# Designing a minibinder for a Methanosphaera DUF4325 domain-containing protein

Target sequence: MIIKLYDEYKSSLNSVNMARDLFKQINNSSELEVILDFENVEFITLSFTQEYMTLKHDTGKRIHEINLNEENKTMLNVIAEKYGEKI

Starting binder: SEDEEKLAKFKRILRKYENNSPKFQKAFISVLQSFDKSKNRKYKIKLLKILEEVAKEFKAKNKEQKLFKLELKNLVNYMERQLKKEEEEEEEQ

None of these binders has been made or tested, so every structure and outcome is a prediction.

## Helices 2 and 4 of the binder

Problem: Step 1 applies L32→V + E71→D, shortening a side chain on each of binder helices 2 and 4. What happens?

Solution: Predicted affinity increases, and this becomes the running best. V32 rests against target N14 and F43, as the leucine did. Binder D71 keeps the glutamate's hydrogen bond to the backbone of target L46 and its contact with that residue, and now also meets target T45. A shorter acid may fit this spot more snugly, but the edits come together, so neither can take the credit.

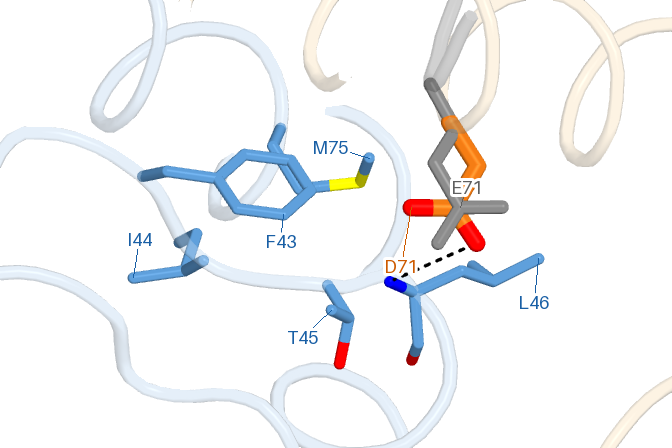
Binder E71→D near target T45 and L46, with the old side chain gray, the new one orange and target residues blue. These views use one predicted model apiece and draw its polar contacts as dashes; the text follows the consensus of the predictions, so the two can differ.

Problem: What does step 2, N74→D + K85→I on binder helix 4, do to the design?

Solution: It brings a large decrease in predicted affinity, with no reliable placement on the target. Binder N74 lay against target F43 and E71, so aspartate would put one negative charge beside another. Isoleucine cannot form the salt bridge that binder K85 made with target E42. Either could be responsible.

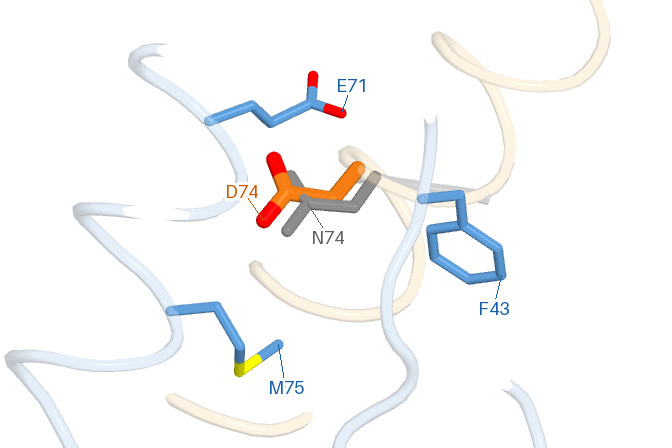
Binder N74→D, overlaid on the earlier pose, near target F43, E71 and M75.

Problem: Step 3 stays on binder helix 4 with F68→V + Y78→P. How does it fare?

Solution: Predicted affinity decreases sharply, and the binding geometry becomes uncertain. Binder F68 only grazed target L46, whereas binder Y78 hydrogen-bonded to target S11 and leaned on S12, E42 and F43. Proline has neither the aromatic ring nor the hydroxyl, and tends to disrupt helices. That makes it the likelier cause, though this step cannot separate the edits.

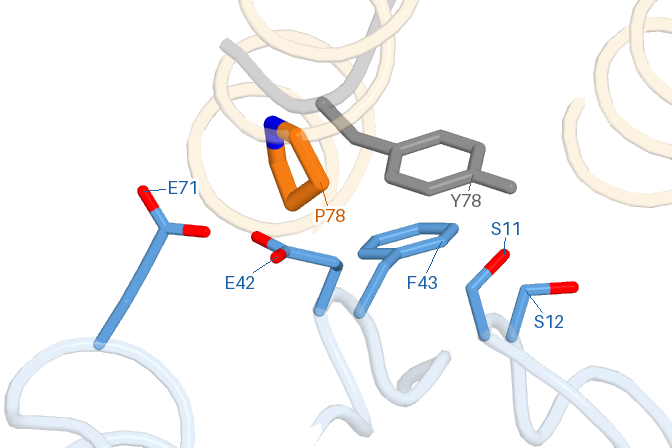
Binder Y78→P, overlaid on the earlier pose, near target S11, S12, E42 and F43.

Problem: In step 4, binder D71→Y swaps a small acid on helix 4 for an aromatic ring. Which way does the prediction move?

Solution: The result is a steep decrease in predicted affinity. The tyrosine still meets target T45 and L46 and reaches F43 and M75 too, but the hydrogen bond to the L46 backbone is gone. Elsewhere, binder V32 parts from target N14, binder N74 from target F43, and binder Y78 from target S12. The ring seems to win its contacts by displacing the surrounding interface.

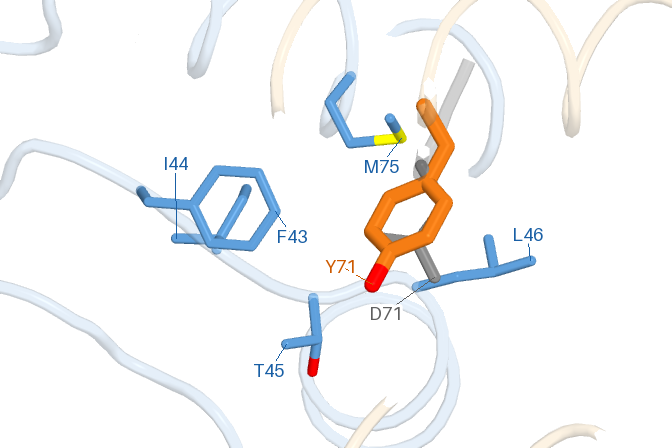
Binder D71→Y among target F43, T45, L46 and M75.

## Around target L46 and the S11–S15 loop

Problem: Step 5 enlarges an aromatic side chain on binder helix 4, F68→W. What is the effect?

Solution: Predicted affinity stays about the same, and the step 1 design remains the running best. Like phenylalanine, tryptophan only brushes target L46, so its extra surface appears to go unused. Binder F28 comes into contact with target F43, without evident benefit.

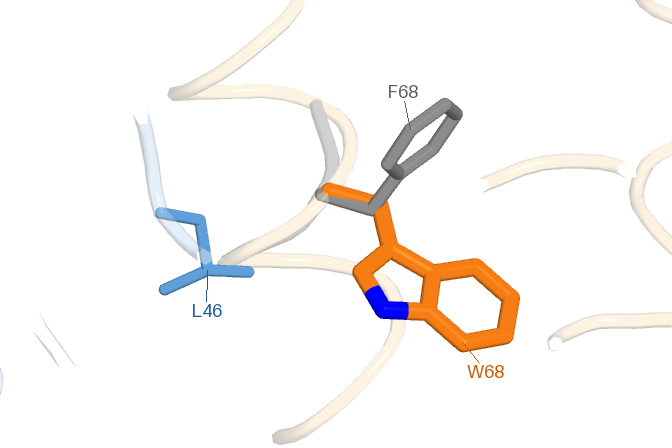
Binder F68→W beside target L46.

Problem: Step 6 pairs D36→E on binder helix 2 with L75→F on helix 4. What follows?

Solution: There is little change in predicted affinity, and the pair is not kept. Binder E36 preserves the hydrogen bond to target S12, and binder F75 takes over the leucine's contact with target F43. Binder D71 gains contact with target M75, while binder V32 leaves target F43 and binder Q33 loses its hydrogen bond to target N14. These shifts may roughly cancel.

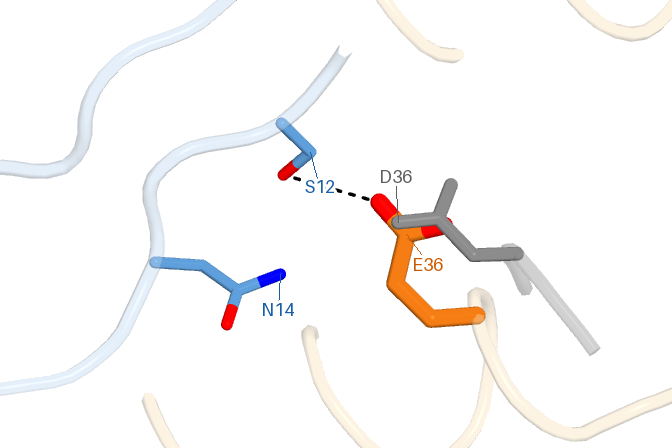
Binder D36→E near target S12 and N14.

Problem: How does the binder respond to step 7, Y78→M on helix 4?

Solution: Predicted affinity decreases greatly, and the complex can no longer be modelled with confidence. Methionine is hydrophobic and comfortable in a helix, but it lacks the flat ring that lay against target S12, E42 and F43 and cannot match the tyrosine's hydrogen bond to target S11. Since this edit stands alone, it suggests that the site needs more than hydrophobic bulk.

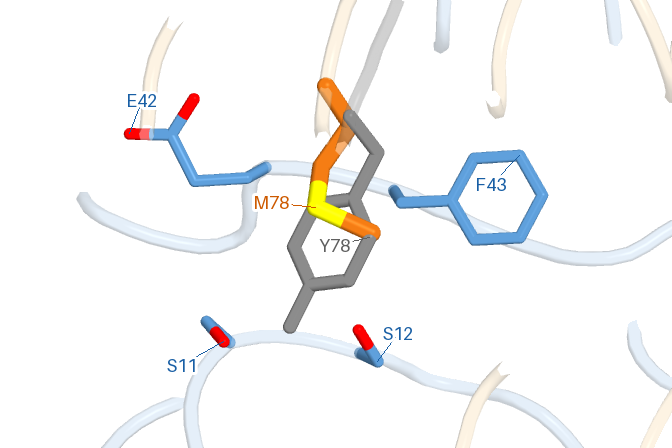
Binder Y78→M near target S11, S12, E42 and F43.

Problem: Step 8 combines I29→R on binder helix 2 with L70→S on helix 4. What do these polar replacements do?

Solution: They produce a large decrease in predicted affinity and leave the binder's position in doubt. Binder I29 sat at the fringe of target N14, S15 and S47, where a long, charged arginine might be awkward. Binder L70 lay against target M75, a hydrophobic contact that serine is probably too small and polar to keep. Their separate effects are unknown.

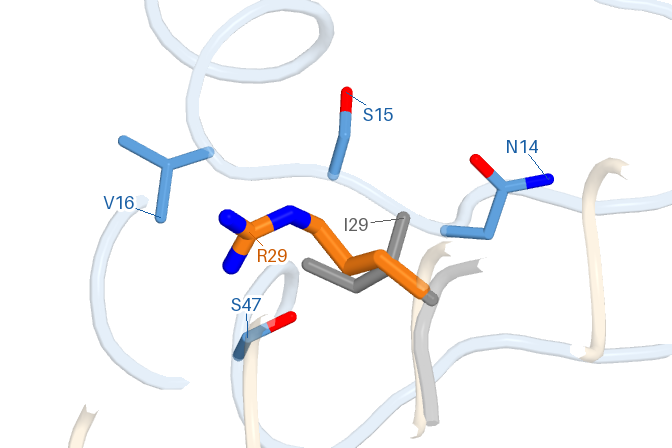
Binder I29→R near target N14, S15 and S47.

## Along the target's E42–L46 stretch

Problem: Step 9 exchanges one aromatic for another on binder helix 4, Y78→W. What is the outcome?

Solution: Predicted affinity decreases, though less than with methionine. Tryptophan keeps a hydrogen bond to target S11 and contact with S12 and F43, but no longer rests on E42. Binder F28 picks up target F43, while binder Q33 loses its hydrogen bond to target N14. A large ring with a hydrogen-bond donor apparently does much of tyrosine's job, with a poorer fit.

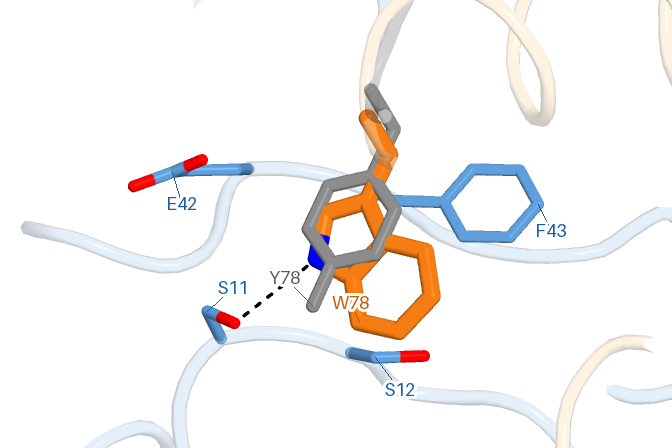
Binder Y78→W near target S11, S12, E42 and F43.

Problem: What comes of step 10, D71→W + R81→H, both on binder helix 4?

Solution: Predicted affinity decreases by a wide margin. Binder W71 spreads over target F43, T45, L46 and M75, hydrogen-bonding to the backbone of I44 instead of L46. Binder H81 hydrogen-bonds to target E42, but, being shorter and mostly neutral, forms none of the arginine's salt bridges to target E42 and E71.

Binder D36 gains a hydrogen bond to target N14, while binder N77 loses its bond to target E71 and binder L67 leaves target I79. Bulk at binder position 71 may be costly, as in step 4, but so may the lost charge pairing.

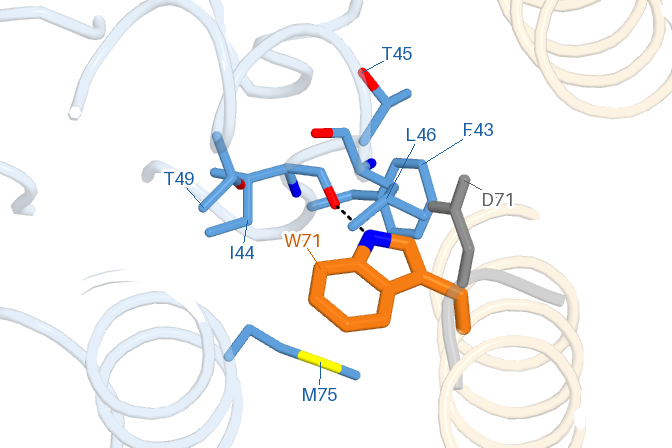
Binder D71→W among target F43, I44, T45, L46 and M75.

## The periphery and the loop at target S11

Problem: Step 11 makes D36→A on binder helix 2 + F68→M on helix 4. Where does that leave the design?

Solution: Predicted affinity holds roughly level, so the running best stands. Alanine gives up the hydrogen bond to target S12, and methionine skims target L46 as phenylalanine did. Binder Q25 and F28 gain contact with target L46 and F43, respectively. The S12 bond looks dispensable, unless those gains mask its loss.

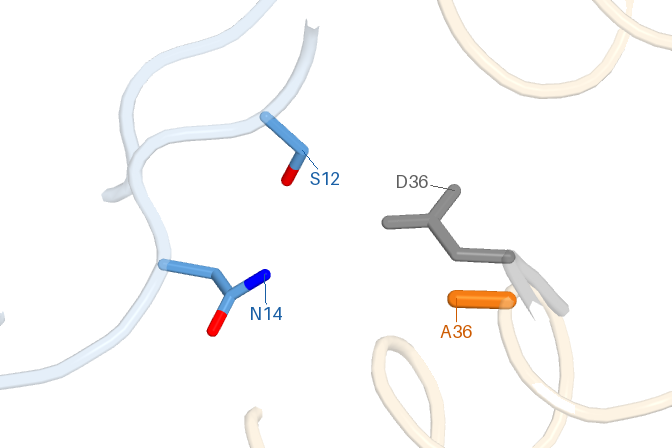
Binder D36→A near target S12 and N14.

Problem: In step 12, binder helix 4 receives F68→E + Q82→S. What changes?

Solution: A large decrease in predicted affinity follows. Binder F68 had only a glancing contact with target L46, as did binder Q82 with target S11 and E42, and neither replacement holds a lasting contact. Such small losses do not explain the result. Perhaps a charge at position 68 unsettles the binder's own packing, but the serine could also contribute.

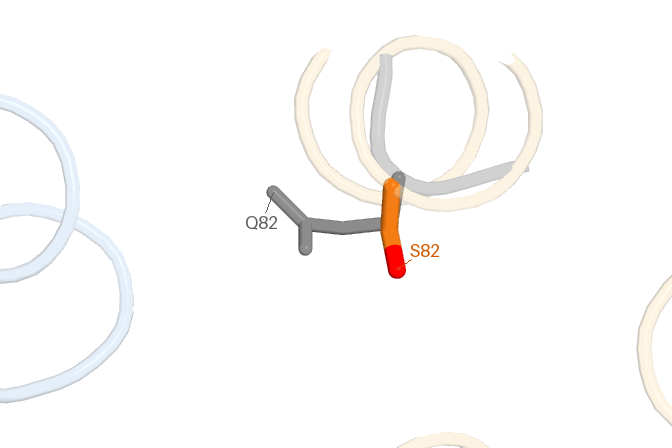
Binder Q82→S, with the old binder overlaid on the new pose and no target residue near enough to draw.

Problem: Step 13 reverses a charge on binder helix 1, E5→R. What does the prediction show?

Solution: Predicted affinity is essentially unchanged, and the edit is set aside. Neither side chain engages the target consistently, so the charge here probably matters little to the interface.

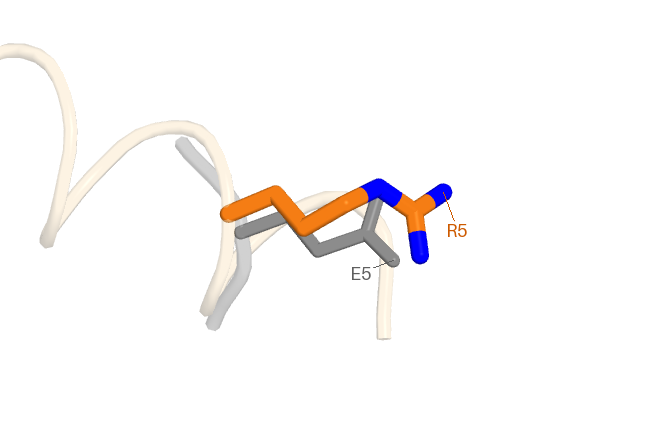
Binder E5→R, with no target residue near enough to draw.

Problem: Step 14 replaces a ring on binder helix 4 with a branched side chain, F68→L. How does it compare?

Solution: Predicted affinity increases, and F68→L joins the step 1 edits in the running best. The leucine itself still only grazes target L46. The new contacts arise on helix 2, where binder Q25 now rests against target L46 and hydrogen-bonds to S47 and Q50. The benefit therefore seems indirect: leucine may let that helix settle more closely against the target.

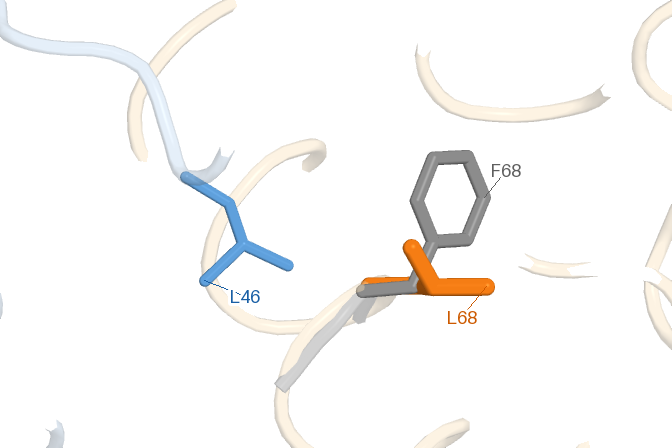
Binder F68→L beside target L46.

Problem: What does step 15, L68→D + Y78→H on binder helix 4, do to this design?

Solution: Predicted affinity decreases heavily, and no dependable binding arrangement emerges. Aspartate puts a charge where leucine bordered the hydrophobic target L46. Histidine is aromatic and can hydrogen-bond, but may be too short to reach target S11 while covering S12, E42 and F43 as tyrosine did. Either edit might account for the drop.

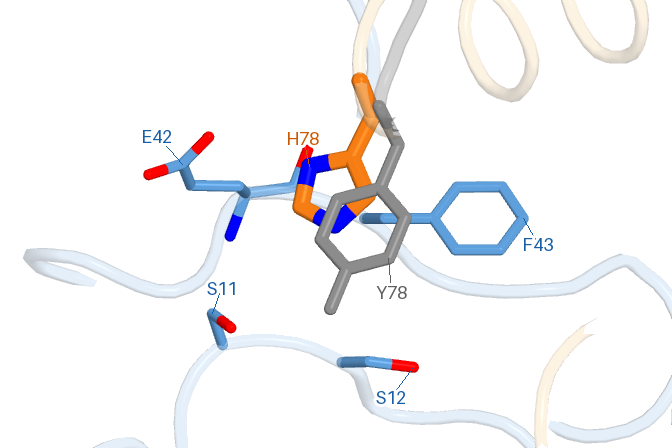
Binder Y78→H, overlaid on the earlier pose, near target S11, S12, E42 and F43.

Problem: Step 16 introduces Q33→K on binder helix 2 + Y78→D on helix 4. What is the result?

Solution: Again there is a large decrease in predicted affinity, with the binder's placement unresolved. Lysine may not reproduce the hydrogen bond from binder Q33 to target N14. Aspartate removes the ring at binder position 78 and would bring a negative charge near target E42. Earlier results at that position point toward the aspartate, without clearing the lysine.

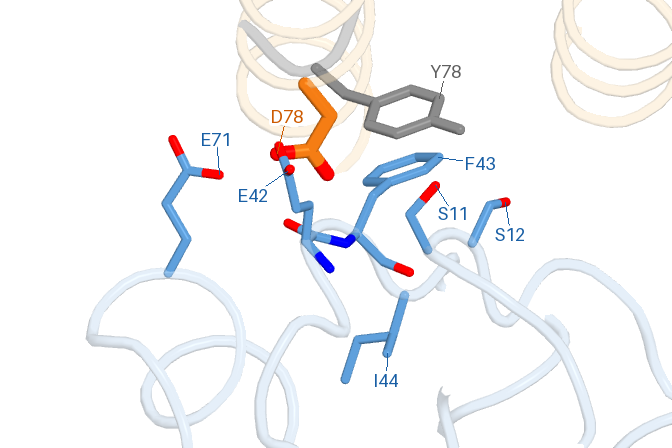
Binder Y78→D, overlaid on the earlier pose, near target S11, S12, E42 and F43.

## The whole interface

The best design overall comes from step 14 and carries L32→V + F68→L + E71→D. Its predicted affinity is far higher than the starting binder's, and its interface is modelled with confidence.

Final binder: SEDEEKLAKFKRILRKYENNSPKFQKAFISVVQSFDKSKNRKYKIKLLKILEEVAKEFKAKNKEQKLLKLDLKNLVNYMERQLKKEEEEEEEQ

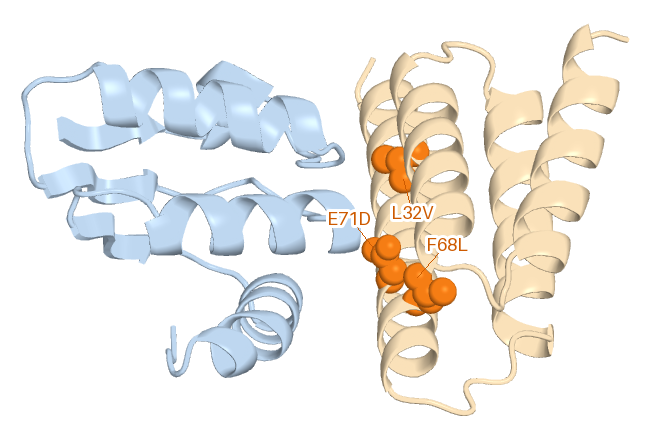
The final complex, with the target pale blue, the binder pale orange and the side chains that differ from the start as orange spheres.

The predictions favor tyrosine at binder position 78, with its ring against target E42 and F43 and a hydrogen bond to target S11. Tryptophan is a poorer substitute and methionine much poorer. At binder position 71 they favor a compact acid that hydrogen-bonds to the backbone of target L46, and disfavor large aromatics despite their added contacts. Binder position 68 does best with leucine and tolerates other large hydrophobic residues, while both variants with an acid there fare badly, each alongside another edit.

The favored design also keeps hydrophobic cover: binder F28, V32 and L75 around target F43, binder L67 against target L46, V78 and I79, and binder L70 against target M75. Binder Q25 and Q33 supply hydrogen bonds along helix 2. Finally, the acidic target E42 and E71 are met by positive binder R81 and K85 and neutral, polar binder N74, N77 and Q82. Although the evidence comes from paired edits, the predictions favor keeping those positive charges and avoiding new acids beside the target's own.